# A helical minibinder against a lipoyl-binding domain

The target was a lipoyl-binding domain-containing protein from Planctomycetota.

Target sequence: MTREILTLRVRREGEHVLVEAPSVGHFTESVAPGGALLAGAKAGVLITLGRAFDLVVPEGVAGVVDGPVHERVHAPVGYGTLLYRLRPLEGASAAQASAAAQESKGAPTFRSPSAGRFWHRAAPGEPALAKAGDVIEAGKPLGLIEVMKTFTLVTYQPTGGLPARARIVRVLASDGAEVAEKAPLFELEPA

Starting binder, 63 residues: PSDRRMDEIIRELLGFVEEFMEGMSDEQVIEQARHAVGIFEIEDQEELIRRFRRRLREWRAAR

The two are predicted to dock like this:
């Protein structure tokens, strides 16, 4: 089940950024102190009014979690409850965050969600589901993965620091190629 | 939303009040509810909040 997204509230207090709950609910999957939060990153889950939301760091926000520690699973929070205090990124912390974000040697790369045979098109004779030059967003069909004669649609999921809106620079996996889990399928650039 | 759905939302909001907002004033609790329902862009939000306020008073009087 794909969770809906809620953008976190922030306010600035001196050199710190205070990240606050956007609504009453139960908060879980918190980021521990020392972790970096960058724009677009998931910073926990809020469960409220029968739904679960991925809490996402808003644009223009970055920092290292300085507290508080969230040890309780499914802690009650209200609108404006402090979830994180972020201190500024410093040289060492910024370098570590940049290194983690650049795991794929700097170029955003969409990778296979599973091992299997990667197919570019839904059926023989059909056009490819995605090609170089295409602009894609979450949910855009990109191809199929065949596992034991079962075909699963691969859709764009801009997780792991991938752009929310991207242009395909090139297709990295050949039609019909056997790919491993996390094998590169598409090289992207922000659109 | 339907009357059933409004009732479900109000019951969940009252559950939050019982869990950790008993010390808040009615207006503080209503503010919490307004932010929650606003996120969902629920139709008839003013009617929902009006019903919640009534239910909150009744719930507190019964405790």
């Amino acid at each position: 089940m794909t969770r809906e997204i809620l953008t976190l509230r922030v306010r600035r207090e001196g050199e710190h950024v205070l990240v606050e709950a956007p609504s009453v609910g139960h908060f879980t999957e918190s980021v521990a102190p020392g972790g970096a939060l960058l724009a677009g990153a998931k910073a926990g889950v809020l469960i409220t009014l029968g739904r679960a939301f991925d809490l996402v760091v808003p644009e223009g926000v970055a920092g290292v979690v300085d507290g508080p520690v969230h040890e309780r699973v499914h802690a009650p929070v209200g609108y404006g409850t402090l979830l994180y205090r972020l201190r500024p990124l410093e040289g060492a912390s910024a370098a570590q965050a940049s290194a983690a974000a650049q795991e794929s040697k700097g170029a955003p790369t969409f990778r296979s969600p599973s091992a299997g045979r990667f197919w570019h098109r839904a059926a023989p004779g059909e056009p490819a589901l995605a090609k170089a030059g295409d602009v894609i967003e979450a949910g855009k069909p990109l191809g199929l993965i065949e596992v034991m004669k079962t075909f699963t649609l691969v859709t764009y999921q801009p997780t792991g620091g991938l752009p929310a809106r991207a242009r395909i620079v090139r297709v990295l996996a050949s039609d019909g190629a056997e790919v491993a889990e996390k094998a590169p399928l598409f090289e992207l650039e922000p659109a | 939303p339907s009357d059933r759905r409004m009732d479900e939302i109000i019951r969940e909001l009252l559950g939050f009040v019982e869990e950790f907002m008993e010390g808040m004033s009615d207006e503080q609790v209503i503010e919490q509810a307004r932010h929650a329902v606003g996120i969902f862009e629920i139709e008839d939000q003013e009617e929902l909040i009006r019903r919640f306020r009534r239910r909150l008073r009744e719930w507190r009087a019964a405790r």

The site comprised the target's Pro22 to His26, Thr48 to Arg51 and Pro76 to Tyr79, with Leu6 and Phe53 alongside. All structures and binding effects here came from prediction, with none measured in a laboratory. Each candidate carried substitutions in the parent, the best binder up to that point.

## The two contacting helices and their loops

The first candidate, glutamate 12 to aspartate, glutamine 32 to arginine and isoleucine 39 to valine, was predicted to fall far behind the parent. No reliable pose emerged. Glu12 and Gln32 had hydrogen-bonded to the target's backbone and Ile39 had lain against its Leu6, Pro22 and Ser23, so several supports changed together.

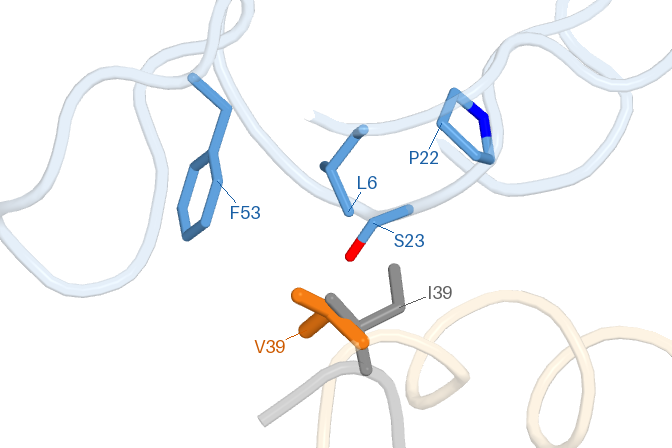
Isoleucine 39 (gray) to valine (orange), with the target's Leu6, Pro22, Ser23 and Phe53 in blue. These views use one predicted model apiece and draw its polar contacts as dashes; the text counts only contacts that most of the models share.

With methionine 21 to leucine and glycine 38 to alanine, the binder outperformed its parent in the prediction. Position 21 only grazed the target's Val24 before and after, and position 38 made no lasting contact. Alanine may have steadied the second helix, being less flexible than glycine. This became the parent.

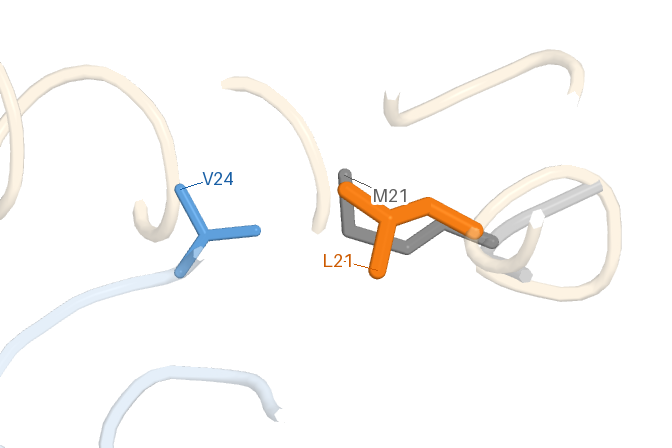
Methionine 21 to leucine, beside the target's Val24.

Phenylalanine 20 to histidine, glutamine 32 to arginine and histidine 35 to tyrosine made a much looser predicted binder. Its placement was uncertain. Phe20 had covered the target's Val24, Pro76 and Val77, a nonpolar patch probably ill suited to histidine, while the other two residues had met its Tyr79.

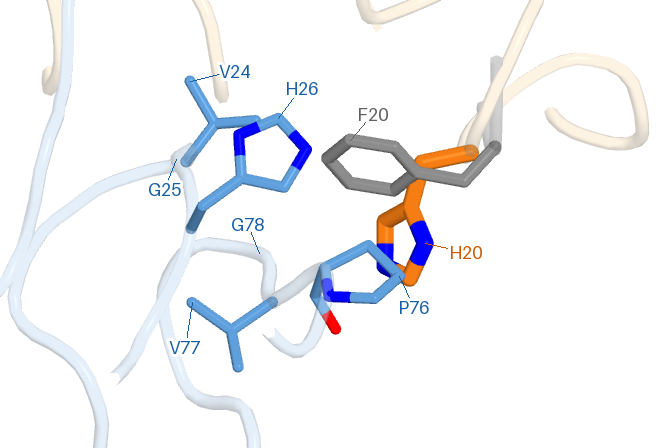
Phenylalanine 20 to histidine, overlaid on the parent's pose near the target's Val24, Pro76 and Val77.

For phenylalanine 20 to histidine, alanine 36 to serine and valine 37 to alanine, the prediction was a large loss of affinity. His20 only brushed the target's Pro76, and Ser36 and Ala37 lost slight contacts with its Leu49. The binder shifted, taking Glu12 and Leu13 off that leucine too. Less hydrophobic burial was a plausible cause.

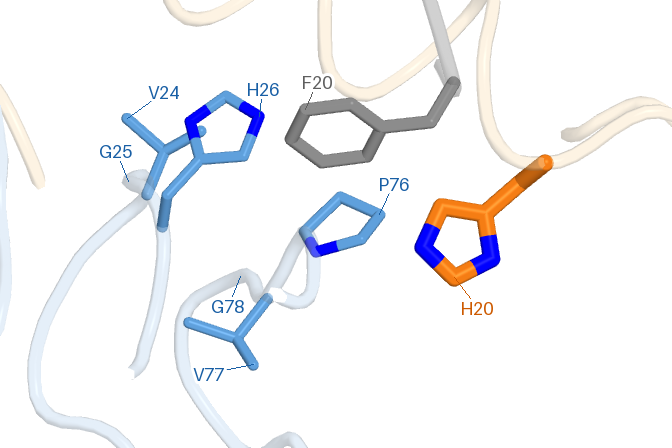
Phenylalanine 20 to histidine, near the target's Val24, Pro76 and Val77.

Phenylalanine 20 to isoleucine with phenylalanine 40 to tyrosine sent predicted binding sharply downward. Ile20 kept the target's Val24 and Pro76 but missed Val77. Tyr40 gained a hydrogen bond to the target's Leu49 backbone but gave up Thr48 and Phe53.

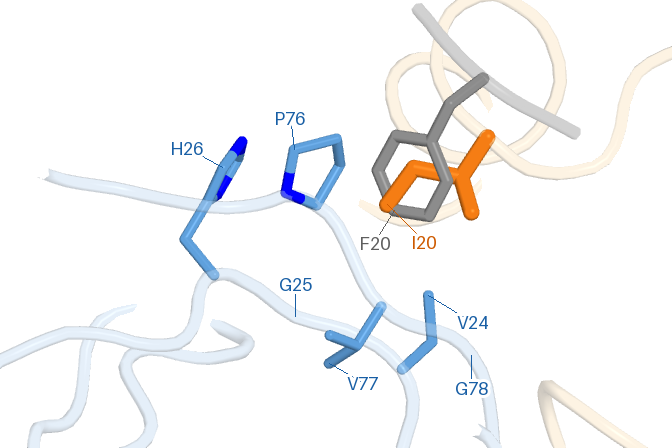
Phenylalanine 20 to isoleucine, by the target's Val24, Pro76 and Val77.

The sequence containing phenylalanine 16 to tyrosine, alanine 36 to phenylalanine and isoleucine 39 to glutamate was expected to bind more loosely. Tyr16 traded the target's His26 for a hydrogen bond to Thr48, and Phe36 pressed against its Val24 and Leu49. Glu39 lost the target's Phe53, perhaps because a carboxylate suited that nonpolar surface poorly, and Glu12 lost its bond to the target's Gly50.

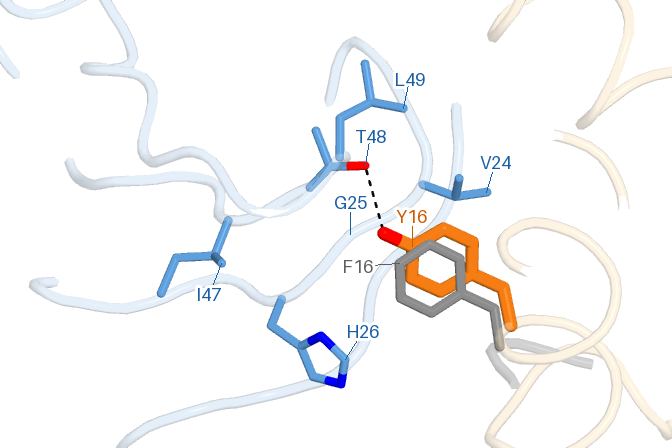
Phenylalanine 16 to tyrosine, among the target's Val24, Gly25, His26 and Thr48.

Glutamate 12 to valine, phenylalanine 16 to serine, glutamate 19 to lysine and histidine 35 to phenylalanine came out far behind in the prediction. The binder could not be placed reliably. Valine lacked Glu12's hydrogen-bonding group, serine lacked the ring that had covered the target's Val24 to His26, and lysine reversed the charge facing that histidine.

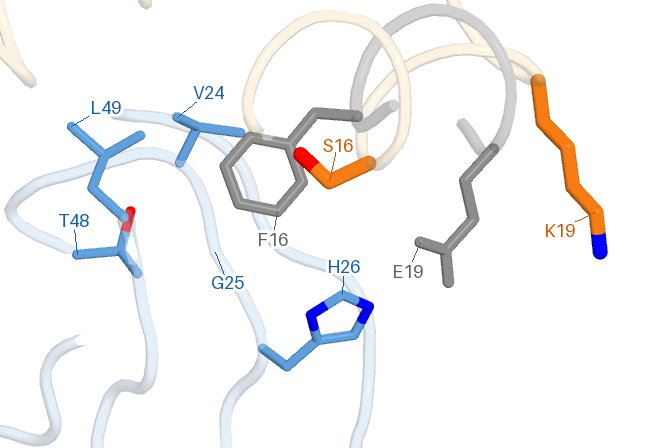
Phenylalanine 16 to serine and glutamate 19 to lysine, overlaid on the parent's pose near the target's Val24, Gly25 and His26.

With phenylalanine 20 to isoleucine, glutamine 28 to glutamate, phenylalanine 40 to tyrosine and isoleucine 42 to glutamate, the model favored the candidate over its parent. Ile20 now spanned the target's Val24, Gly25, Pro76 and Val77, and Leu21 settled against Val24, while Tyr40 made only glancing contacts. The substitutions at 20 and 40 had fared badly as a pair, so one or both glutamates made the difference. Neither held a steady target contact, suggesting an indirect effect through charge or fold. All four were carried forward.

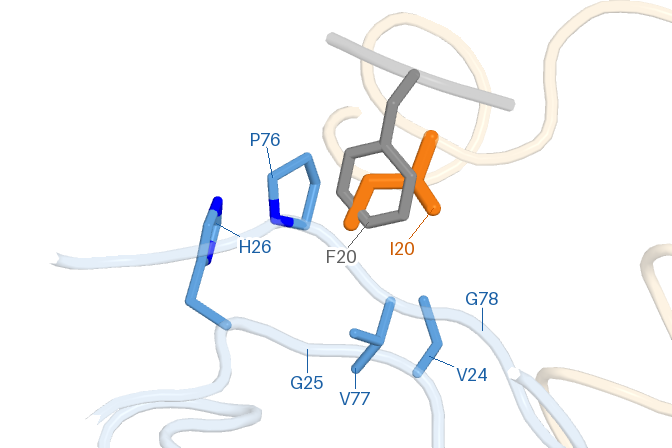
Phenylalanine 20 to isoleucine, with the target's Val24, Gly25, Pro76 and Val77.

## The Val24 patch and the Leu49 loop

Glutamate 12 to isoleucine, isoleucine 20 to leucine, leucine 21 to phenylalanine and isoleucine 39 to tryptophan gave a far looser predicted binder. Ile12 still touched the target's Leu49 but could not hydrogen-bond to Gly50. Leu20 lost the target's Val24 and Gly25, though Phe21 kept Val24. Trp39 spread onto the target's Thr48 and Leu49, apparently without compensating.

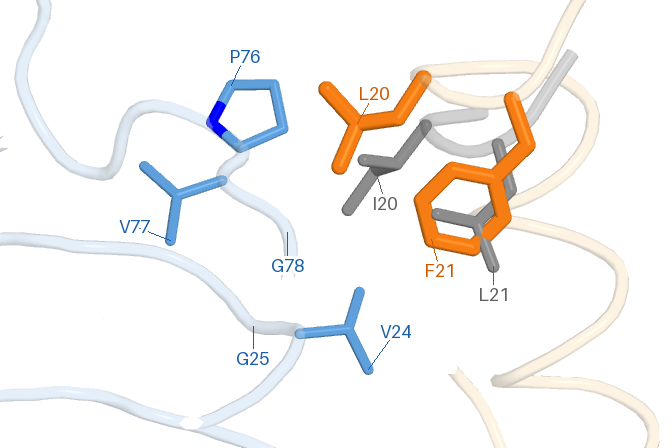
Isoleucine 20 to leucine and leucine 21 to phenylalanine, near the target's Val24, Pro76 and Val77.

Arginine 5 to lysine, isoleucine 9 to glutamine and alanine 36 to isoleucine brought a large computed loss of affinity. Lys5 and Gln9 both let go of the target's Leu49, as did Leu13. Ile36 filled in against that leucine and the target's Val24, and its bulk may have pushed the first helix away.

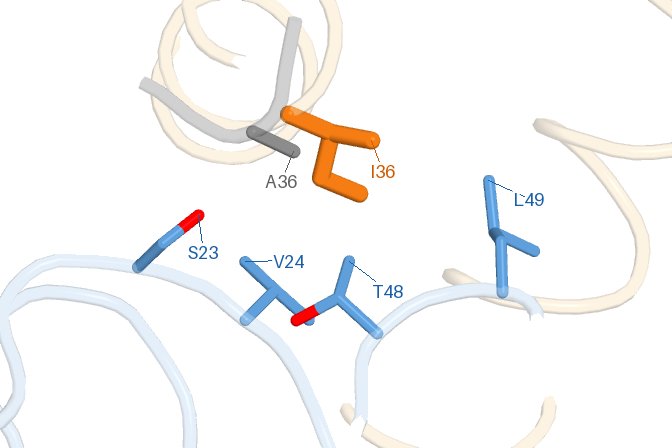
Alanine 36 to isoleucine, beside the target's Val24 and Leu49.

## The periphery

Glutamate 8 to arginine, aspartate 26 to asparagine and glutamate 46 to alanine moved predicted binding upward. None of these binder positions touched the target steadily, before or after. Tyr40 closed onto the target's Leu49, while Arg5 lost its backbone bond there and Ile20 lost the target's Val77. The contacts did not explain the gain, though the binder had become less acidic. This was the new parent.

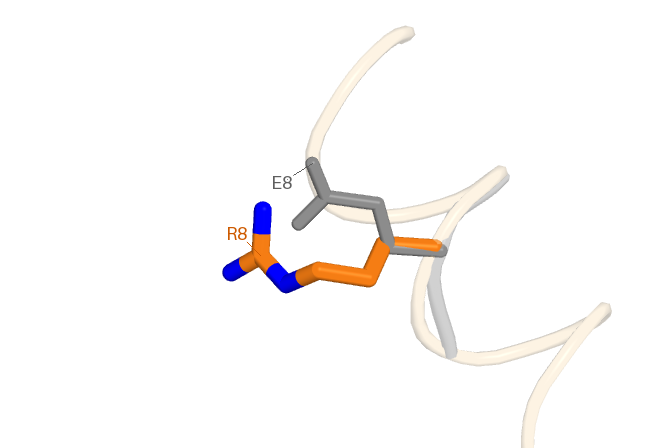
Glutamate 8 to arginine, with no target residue close enough to draw.

## The His26 and Tyr79 side

The sequence with isoleucine 20 to tryptophan, histidine 35 to leucine and isoleucine 39 to valine was predicted to bind much more loosely. It had no dependable pose. Tryptophan may have crowded the target's Val24 and Pro76, but the side chains facing its Tyr79 and Phe53 had also changed.

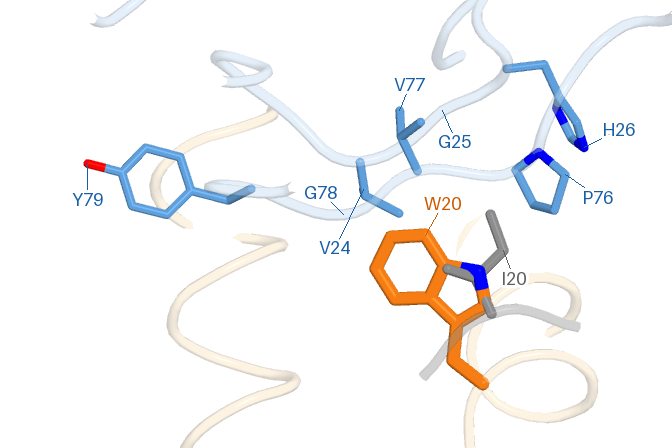
Isoleucine 20 to tryptophan, overlaid on the parent's pose near the target's Val24, Pro76 and Tyr79.

Glutamate 19 to glutamine with glutamine 32 to glutamate was predicted to trail the parent. Gln19 lost the hydrogen bond to the target's His26, suggesting that the carboxylate was the better partner. Glu32 kept the bond to the target's Tyr79 backbone but lost Gly78.

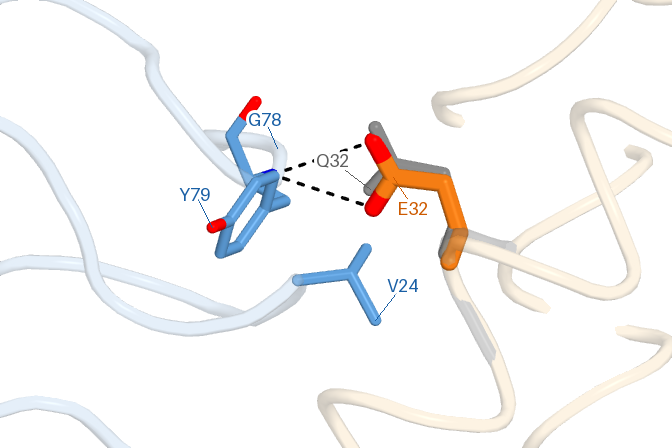
Glutamine 32 to glutamate, by the target's Gly78 and Tyr79.

With isoleucine 20 to methionine and histidine 35 to tryptophan, the modelled binder underperformed its parent. Met20 additionally reached the target's Val77, and Trp35 stayed on its Tyr79, while Leu21 came off its Val24. These small changes left the cause unclear.

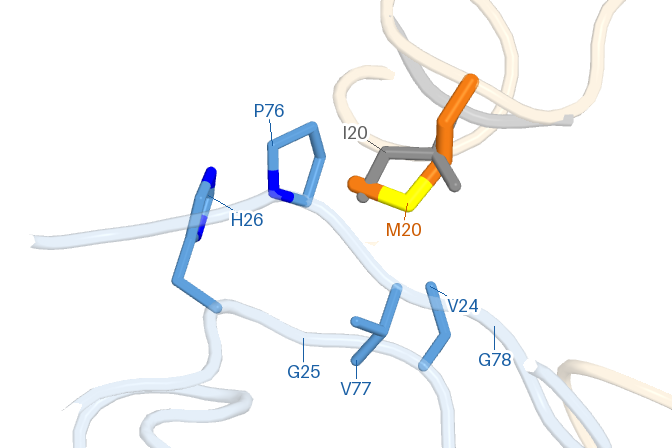
Isoleucine 20 to methionine, with the parent overlaid on the new pose near the target's Val24, Pro76 and Val77.

## Across the binding face

Glutamate 12 to tyrosine, isoleucine 20 to tyrosine, histidine 35 to isoleucine and isoleucine 39 to leucine yielded a far weaker computed binder. Tyr12 lost the bond to the target's Gly50, and Tyr20 left its Val24 while hydrogen-bonding to Thr81. Ile35 stayed on the target's Tyr79, and Leu39 swapped its former packing for the target's Leu6 and a backbone bond with Arg51. The new bonds apparently did not repay the losses.

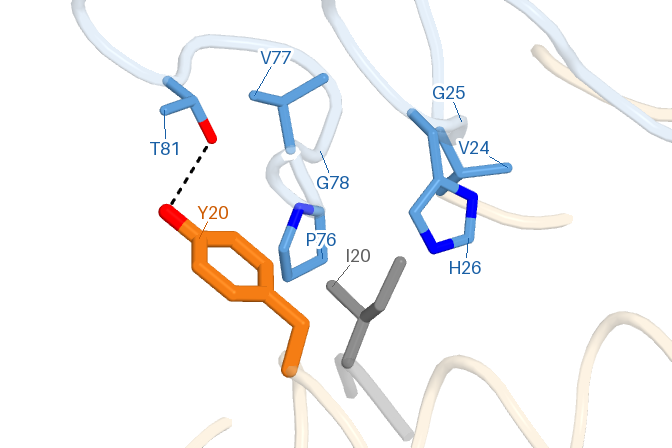
Isoleucine 20 to tyrosine, near the target's Val24, Pro76, Val77 and Thr81.

For glutamate 12 to tyrosine, glutamate 19 to leucine, histidine 35 to leucine and alanine 36 to leucine, a large loss of affinity was predicted. No trustworthy pose was found. The carboxylates that had bonded to the target's Gly50 and His26 were gone, and Leu36 added bulk where space was probably limited.

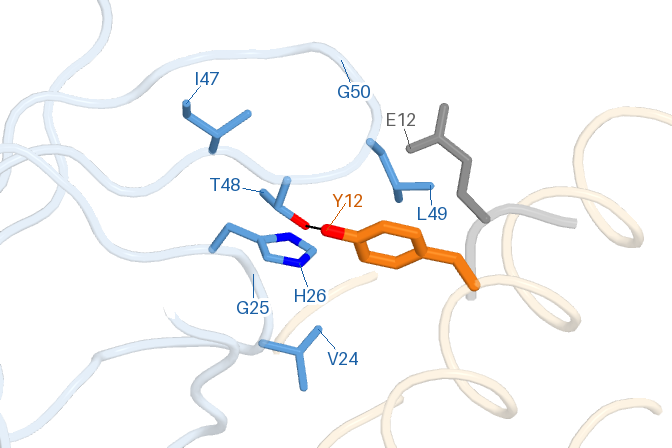
Glutamate 12 to tyrosine, beside the target's Thr48, Leu49 and Gly50.

Glutamate 12 to lysine, glutamine 32 to aspartate and isoleucine 39 to leucine drove predicted binding steeply downward. Lys12 retained the target's Leu49 but lost the Gly50 bond, plausibly because an ammonium group cannot accept one from a backbone amide. Asp32 kept the target's Tyr79 but lost Gly78, and Leu39 moved from its Leu49 toward Leu6.

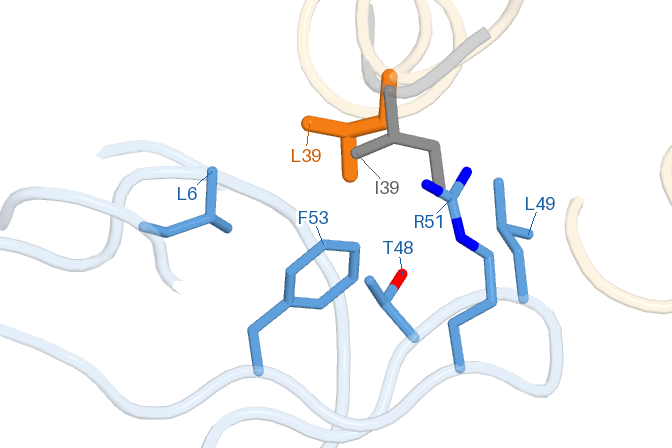
Isoleucine 39 to leucine, among the target's Leu6, Leu49, Arg51 and Phe53.

The sequence with isoleucine 9 to arginine, leucine 13 to asparagine, isoleucine 20 to glycine and alanine 36 to isoleucine was expected to bind far more loosely. Its pose was unresolved. Polar side chains had replaced those enclosing the target's Leu49, and glycine offered no side chain to its Val24 and Pro76, probably undermining both hydrophobic patches.

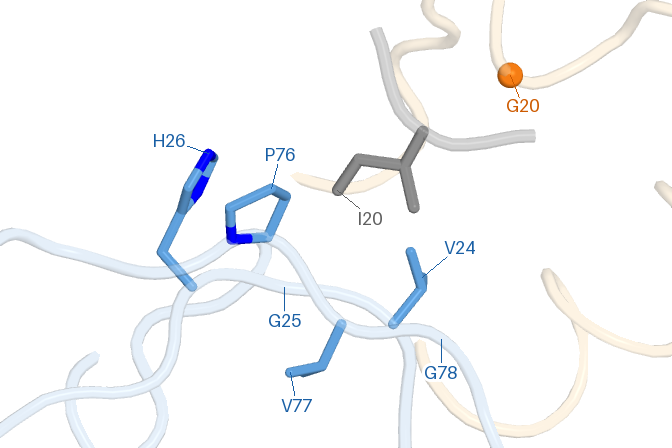
Isoleucine 20 to glycine, overlaid on the parent's pose near the target's Val24 and Pro76.

## What the target wants from a binder

The best design was the candidate that introduced Arg8, Asn26 and Ala46, having inherited Ile20, Leu21, Glu28, Ala38, Tyr40 and Glu42. It was predicted to bind far better than the start, with a confidently modelled interface.

Final sequence: PSDRRMDRIIRELLGFVEEILEGMSNEEVIEQARHAVAIYEEEDQAELIRRFRRRLREWRAAR

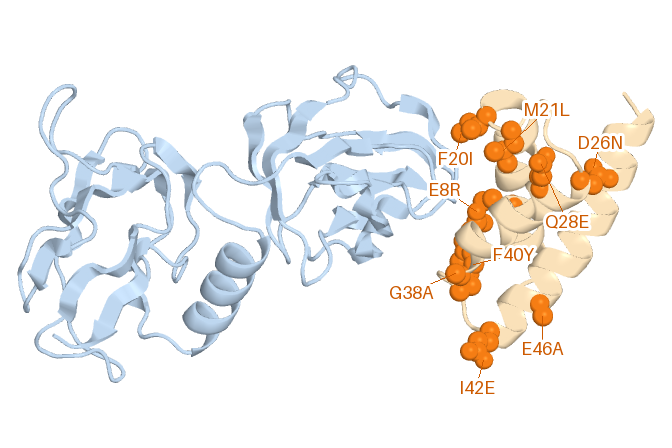
The final complex, with the target pale blue, the binder pale orange and side chains differing from the start as orange spheres.

The predictions favored hydrophobic cover in two places. The binder's Ile9, Leu13, Phe16, Ile39 and Tyr40 surrounded the target's Leu49, with Ile39 also reaching Arg51 and Phe53. Its Phe16, Ile20 and Leu21 covered the target's Val24, with Ile20 extending to Pro76. Around these, the favored polar residues were Glu12 for the target's Gly50 backbone, Glu19 for its His26, and Gln32 and His35 for its Tyr79.

They disfavored polar or very small replacements in the hydrophobic patches, extra bulk at Ala36, and every replacement tried for Glu12, although these always came with other substitutions. Added contacts did not guarantee a predicted gain, and every improvement included changes away from the interface, so the binder's surface charge and helix stability also looked worth tuning.